Designing a minibinder for a Phytophthora parasitica SWIM-type domain-containing protein

The target is a SWIM-type domain-containing protein from Phytophthora parasitica, or possibly one domain of it.

Target sequence: MAMCVKALVAHDRRVSNEYQYRLSRIGRFVNSSYDEEMTTVLRFTTHYVAQQIEQQYATALAKAETYNYVDDSDGGDFVVVNGVFSEHKVNLVDWRCDCDFSVSMKLPCRHAIAYRRHIKVSGPLIPWGGIDERIIQDNILDFP

Starting binder sequence: KEERLRRFFYLFAYFLYYYYRNGDFKKLEYIYKRAERYFKKNGSEYYYYLAKDFFEFFYRKFFKQ

Predicted starting complex, target first:
Amino acid sequence: MAMCVKALVAHDRRVSNEYQYRLSRIGRFVNSSYDEEMTTVLRFTTHYVAQQIEQQYATALAKAETYNYVDDSDGGDFVVVNGVFSEHKVNLVDWRCDCDFSVSMKLPCRHAIAYRRHIKVSGPLIPWGGIDERIIQDNILDFP
Amino acid sequence: KEERLRRFFYLFAYFLYYYYRNGDFKKLEYIYKRAERYFKKNGSEYYYYLAKDFFEFFYRKFFKQ
């Protein structure tokens, strides 16, 4: 009848503690917007997905001011994000990008996040509309 | 303070998904309106827009198939 609840709780806490430790080493801003966004990502996705998003998020914060942004002249459906050796379109409705990461992983890429930082959006920098719905749905109930 | 806002958002996300899964749009909309008032009253711009993102995500899927 009783499951091995002790073992499950210990495993979950170790994984959560290790991730939180890593967050604290990256950001010295406990309760910062960075830490708050990554905590939310971890809550509603997996550790693997959170690691993938964090790499994009950290890169976006580091490079947002180095990208060049060209607005869509035909009504603002897209922005072109230019790097040194790259040019990518970000859709402003669903926040998907034509870069390899966005296409293959179906997660928000550094270009979308960097643009949202560039325009100083009032909400999250990580655009949740860009995350595959199956990832979110699968994980909402994991920690009731 | 911020911990309280985060916990409220987690409850909101849980019930939002629950009502979405059960096809109960009226309760889906109700829980969103409750969350909207709560975050606006407590001055949380971040959670206000995050809650809007979550609601619009499930709204689009629910009505735009």
């Amino acid at each position: 009848m009783a499951m091995c609840v002790k073992a499950l709780v210990a495993h979950d806490r170790r994984v959560s503690n290790e991730y939180q430790y890593r967050l604290s080493r990256i950001g010295r801003f406990v309760n910062s917007s960075y830490d708050e966004e990554m905590t939310t990502v971890l809550r509603f996705t997996t550790h693997y997905v959170a690691q993938q998003i964090e790499q994009q998020y950290a890169t976006a914060l580091a490079k947002a001011e180095t990208y060049n942004y060209v607005d869509d002249s035909d009504g603002g459906d897209f922005v072109v994000v230019n790097g040194v050796f790259s040019e990518h379109k970000v859709n402003l409705v669903d926040w998907r990008c034509d870069c390899d990461f966005s296409v293959s992983m179906k997660l928000p890429c550094r270009h979308a996040i960097a643009y949202r930082r560039h325009i100083k959006v009032s909400g999250p920098l990580i655009p949740w509309g860009g995350i595959d719905e199956r990832i979110i749905q699968d994980n909402i109930l994991d920690f009731p | 303070k911020e911990e309280r806002l985060r916990r409220f958002f987690y409850l909101f996300a849980y019930f939002l998904y629950y009502y979405y899964r059960n096809g109960d749009f009226k309760k889906l909309e109700y829980i969103y309106k409750r969350a909207e008032r709560y975050f606006k009253k407590n001055g949380s711009e971040y959670y206000y827009y995050l809650a809007k993102d979550f609601f619009e995500f499930f709204y689009r899927k629910f009505f735009k198939q």

All structures and binding outcomes described here are computed predictions rather than measurements.

The first mutant combines E45K and L50R in the binder's third helix, where E45 touches target S122 and L50 rests against target P124 and W128. The pair is expected to hurt, so the starting design remains the incumbent. The mutant cannot be placed reliably on the target. Arginine may suit those two rings poorly, but either mutation could be responsible.

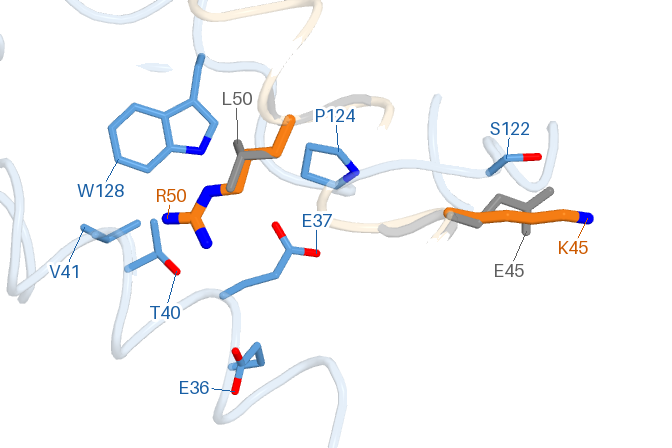
L50R and E45K, laid onto the earlier design's pose near target S122, P124 and W128, with old side chains gray, new ones orange and target residues blue. In every panel, a dashed line is a polar contact in that particular model; only those that persist from model to model count as bonds in the text.

F57I replaces a third-helix ring that lies against target E133 and I136. This mutant is a better predicted binder and becomes the incumbent. Isoleucine keeps E133 and trades I136 for target W128 and G129, while binder F58 gains target Q137. The compact, branched side chain probably fits better beside the tryptophan.

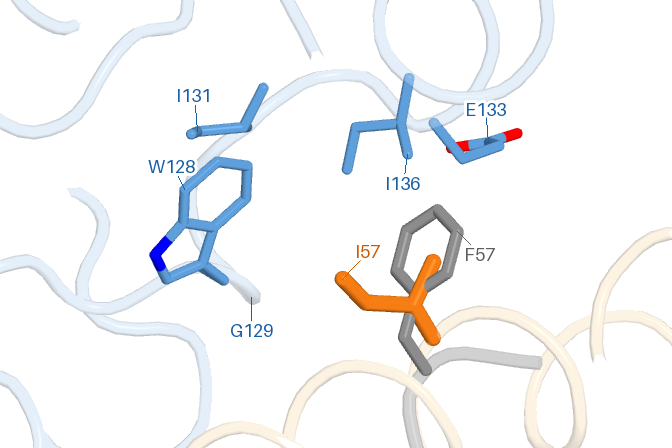
F57I with target W128, G129, E133 and I136.

L50I rearranges the side chain that meets target P124 and W128. It underperforms in silico and is dropped. Both contacts survive, but binder R6 loses its salt bridge to target E36, and binder K61 packs less against target E133. Branching next to the backbone may shift how the binder sits.

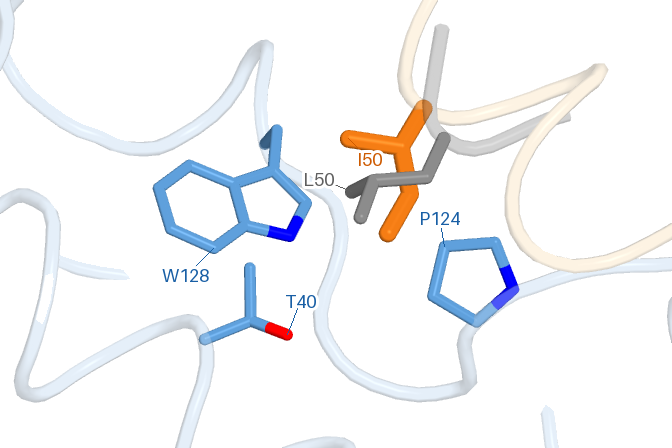
L50I with target T40, P124 and W128.

D53E lengthens a third-helix acid that touches target W128. The mutation is predicted to be helpful and joins the incumbent. Glutamate forms a salt bridge with target R116, lies against P124 and hydrogen-bonds to the W128 backbone. Since the charge is unchanged, the benefit likely comes from the reach of one extra methylene.

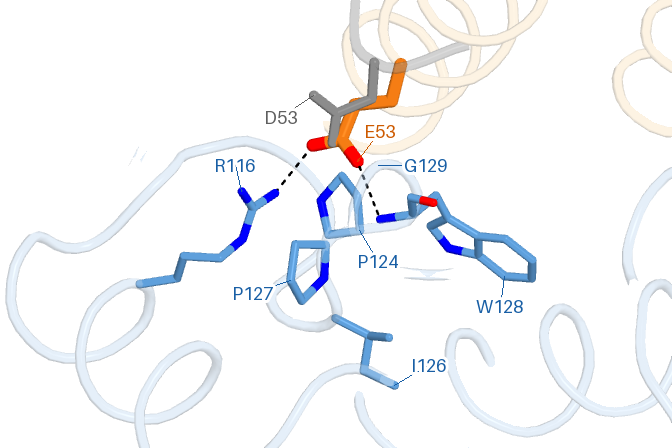
D53E with target R116, P124 and W128.

Y49W enlarges the ring lying over target loop residues S122 and G123. Predicted binding is about the same, and the incumbent stands. Tryptophan meets the same residues, which suggests that this loop offers little for a bigger ring to grip.

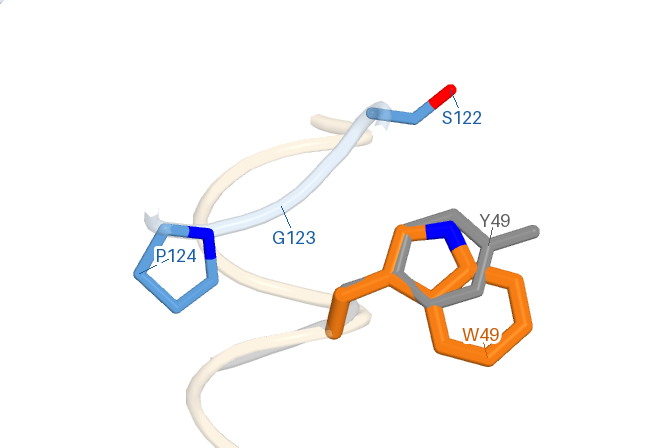
Y49W with target S122, G123 and P124.

A13V and K61L come together. A13, in the first helix, touches target F44, and K61, in the third, forms a salt bridge with target E133. The double mutant outperforms the incumbent in silico and replaces it. Valine keeps F44 and also reaches target I140, while leucine stays against E133 without the charge pairing. Filling the greasy space between F44 and I140 is a plausible explanation, though neither mutation is tested alone.

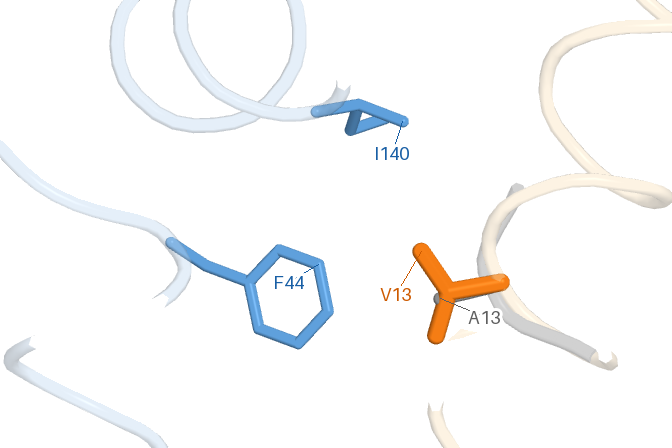
A13V with target F44 and I140.

E53D shortens the acid that pairs with target R116, and its partner F58L removes a ring that contacts target I140. Together they are expected to hurt badly, and neither is kept. Aspartate retains only a contact with target W128, and leucine has no lasting partner. The shorter acid was already less favored, but lost hydrophobic contact at position 58 may add to the damage.

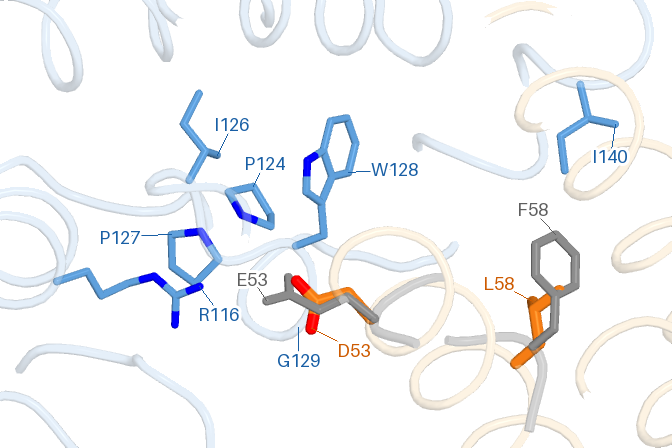
E53D and F58L with target R116, P124, W128 and I140.

Y59A strips a third-helix ring that makes no consistent contact with the target. It is predicted to be harmless but brings no gain, so the incumbent keeps Y59. Alanine also stays clear of the target, as befits a position outside the interface.

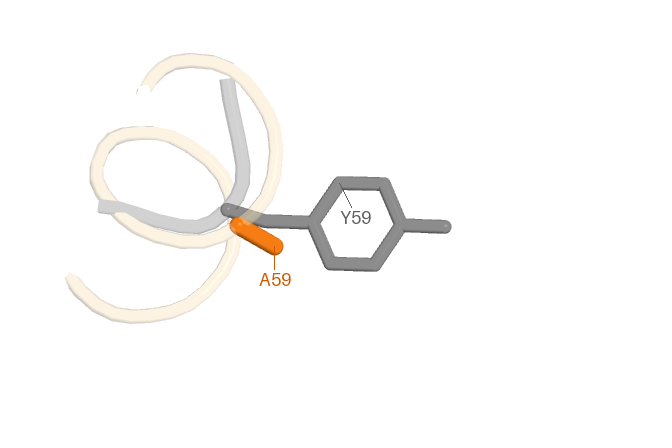
Y59A, with no target residue close enough to be drawn.

E2R and N22K both add positive charge to the first helix. E2 sits near the like-charged target E36, whereas N22 has no regular target partner. The mutant is neither a better nor a poorer predicted binder and is set aside. R2 forms a salt bridge with E36, and K22 remains unengaged. A bridge at an exposed helix end may be worth little, because water competes for both charges.

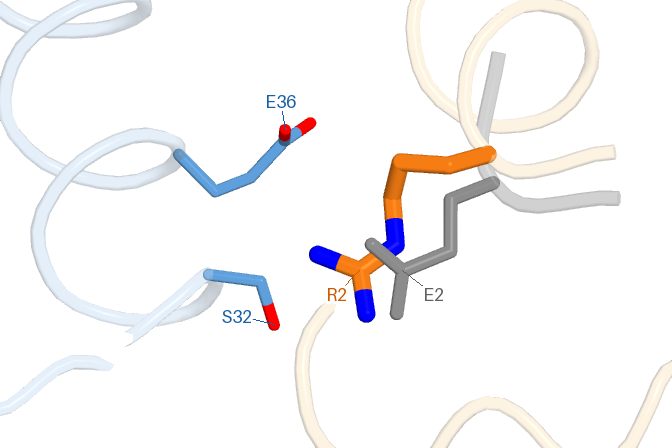
E2R with target S32 and E36.

V13Y puts a large ring where valine meets target F44 and I140. This is a much poorer predicted binder, so valine stays. Tyrosine keeps both contacts and even hydrogen-bonds to the I140 backbone, so the contacts alone do not explain the result. A site that accepts alanine and valine may simply be too tight for tyrosine.

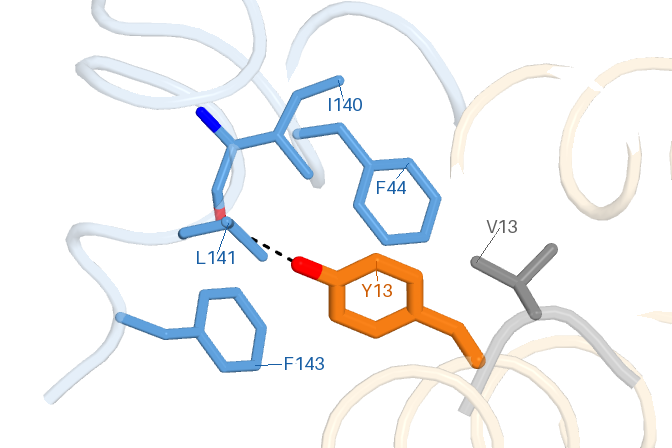
V13Y with target F44, I140, L141 and F143.

L50N makes the side chain against target P124 and W128 polar. The mutation is expected neither to help nor to hurt, and the incumbent is unchanged. Asparagine still touches P124 and now hydrogen-bonds to W128. Like leucine, and unlike isoleucine, it branches one carbon farther from the backbone, so shape may matter more here than hydrophobicity.

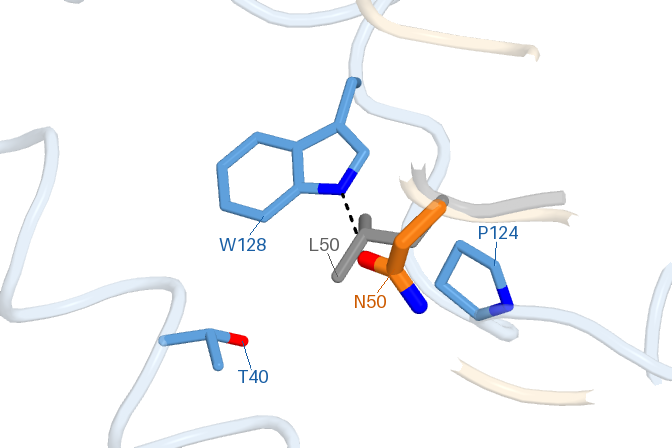
L50N with target T40, P124 and W128.

Y46V and K64N alter opposite ends of the third helix. Y46 nestles against target E37, G123 and P124, and K64 forms a salt bridge with target E133. The combination is predicted to be very harmful and is discarded. No dependable bound arrangement emerges. Valine probably cannot span the gap that tyrosine fills, and asparagine lacks lysine's charge, but the effects cannot be separated.

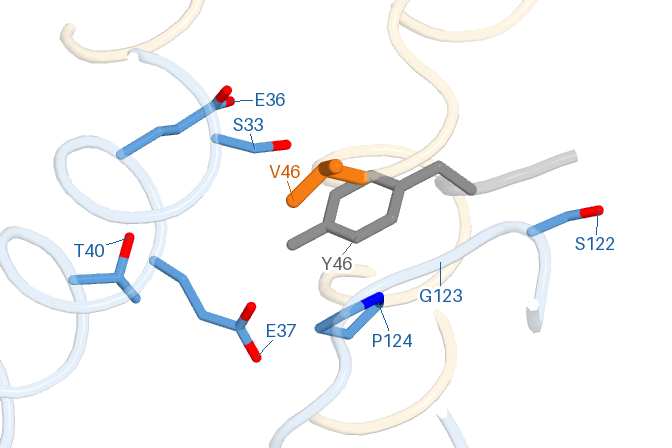
Y46V with target E37, G123 and P124.

Y49A removes the ring over target S122 and G123. In silico the mutant performs about as well as the incumbent, which is retained. Alanine only grazes target G123 and P124. With tryptophan and alanine both tolerated, this contact appears to contribute little.

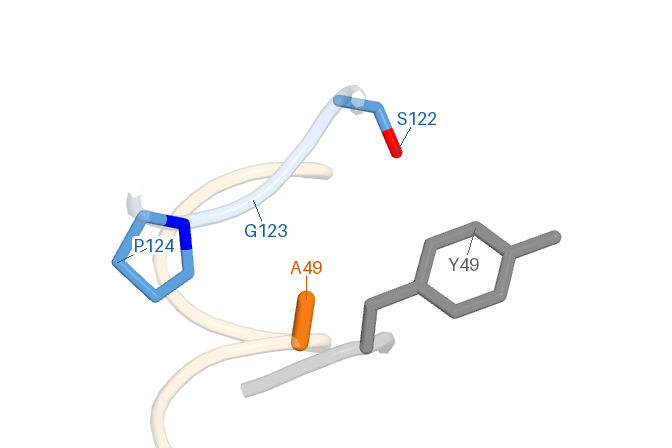
Y49A with target S122, G123 and P124.

F9Q swaps a first-helix ring lying against target F44 for a polar amide. It underperforms by a wide margin in silico, and F9 is kept. Glutamine hardly reaches F44. Because this is the only mutation, it is good evidence that the predicted interface depends on covering that aromatic ring.

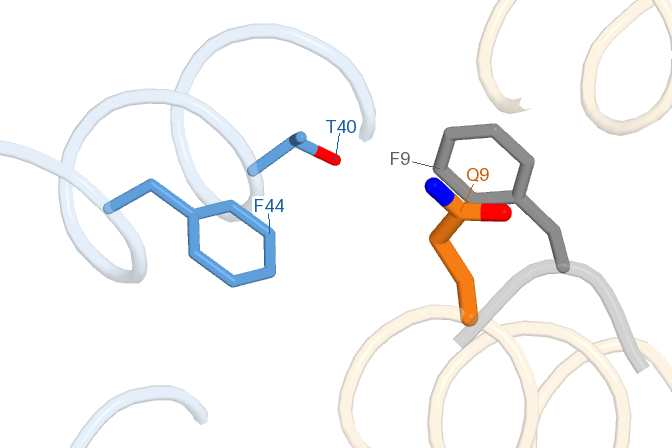
F9Q with target T40 and F44.

Y46F removes the hydroxyl from the ring beside target E37, G123 and P124, while F54L shrinks the third-helix residue spanning target F44 and W128. The result is a far poorer predicted binder, and the incumbent holds. F46 touches target E36, E37 and P124, and L54 keeps W128 but loses F44. Uncovering F44 would echo F9Q, although the missing hydroxyl may matter too.

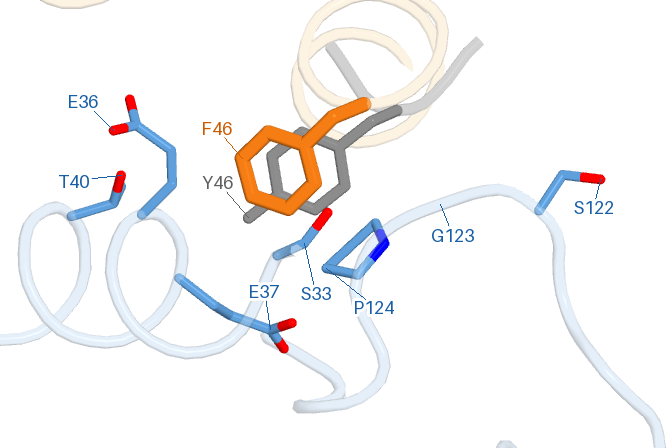
Y46F with target E36, E37, G123 and P124.

I57Y and L61K replace an isoleucine touching target W128 and E133 and a leucine touching E133. They are expected to hurt severely and are not carried forward. Y57 hydrogen-bonds to the target backbone at I131 and E133, and K61 regains its salt bridge. However, position 57 leaves W128, and binder F54 loses target F44. The new polar contacts apparently do not make up for the lost packing.

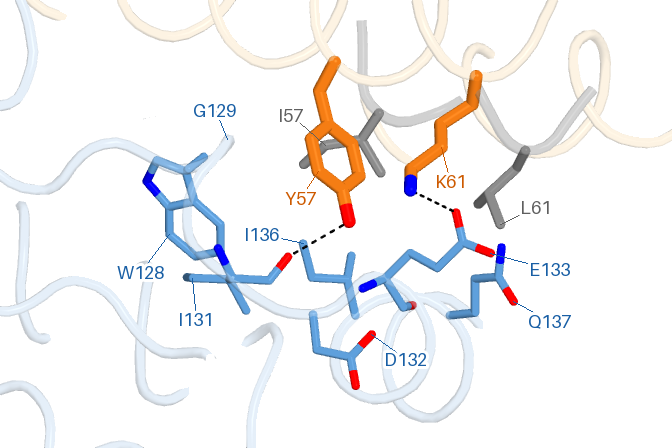
I57Y and L61K with target W128, G129, I131, E133 and I136.

I57F restores the original ring in place of the isoleucine against target W128 and E133. The reversion is predicted to be harmful, so I57 stays. Phenylalanine returns to E133 and I136, and both it and binder L50 are now out of contact with W128. This supports the idea that isoleucine is favored for its fit against the tryptophan.

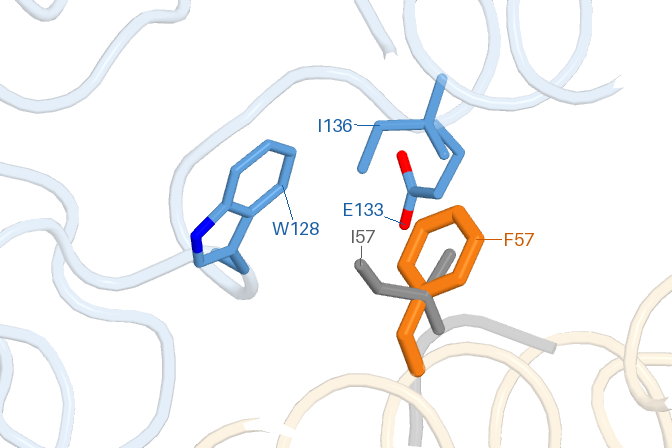
I57F with target W128, E133 and I136.

E45F replaces a glutamate that hydrogen-bonds to target S122, and I57L reshapes the residue against target W128 and E133. This mutant underperforms in silico and is dropped. F45 only brushes S122, and L57 touches only target I136. Either loss could matter, though leucine misses W128 just as phenylalanine and tyrosine do.

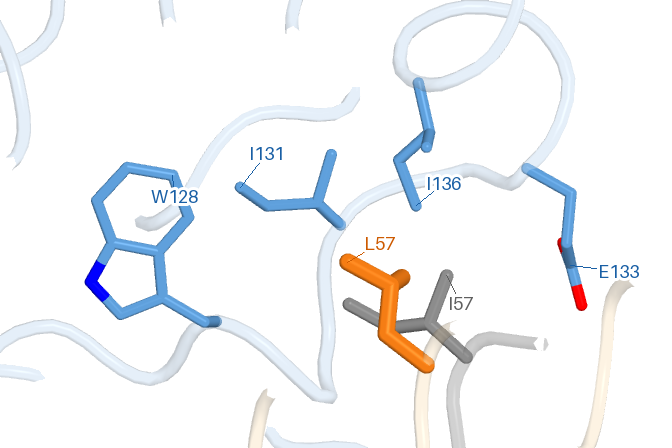
I57L with target W128, E133 and I136.

The best design overall is therefore the incumbent carrying A13V, D53E, F57I and K61L. It is a far better predicted binder than the starting design, and its interface is modelled with confidence.

Final binder sequence: KEERLRRFFYLFVYFLYYYYRNGDFKKLEYIYKRAERYFKKNGSEYYYYLAKEFFEIFYRLFFKQ

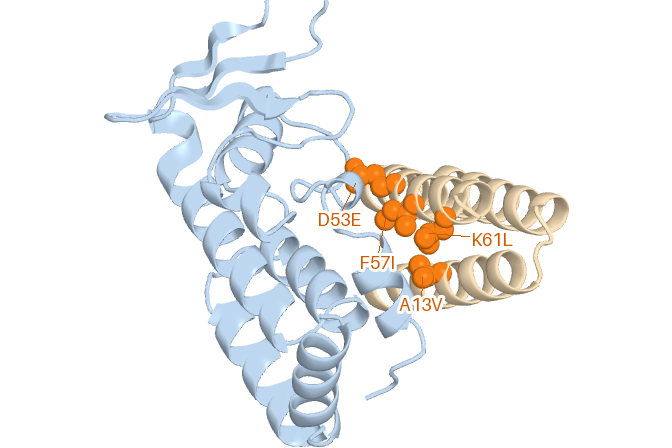
The final complex, with the target pale blue, the binder pale orange and side chains that differ from the start as orange spheres.

For this target, the predictions favor close coverage of F44, W128 and I140 by the binder's first and third helices. They favor phenylalanine at binder position 9, a small hydrophobic residue such as valine at 13, isoleucine at 57 beside target W128, and glutamate at 53 to reach target R116. Binder Y46, F54, F58, L61 and K64 are worth keeping, as is the E45 hydrogen bond to target S122, although the evidence for each comes only from paired mutations. Position 50 accepts leucine or asparagine, while positions 2, 22, 49 and 59 appear tolerant.

The predictions disfavor large rings at binder positions 13 and 57, glutamine at 9, isoleucine at 50 and a shorter acid at 53. An added salt bridge or hydrogen bond is no guarantee of better predicted binding, especially when it comes at the cost of fit against the target's hydrophobic side chains.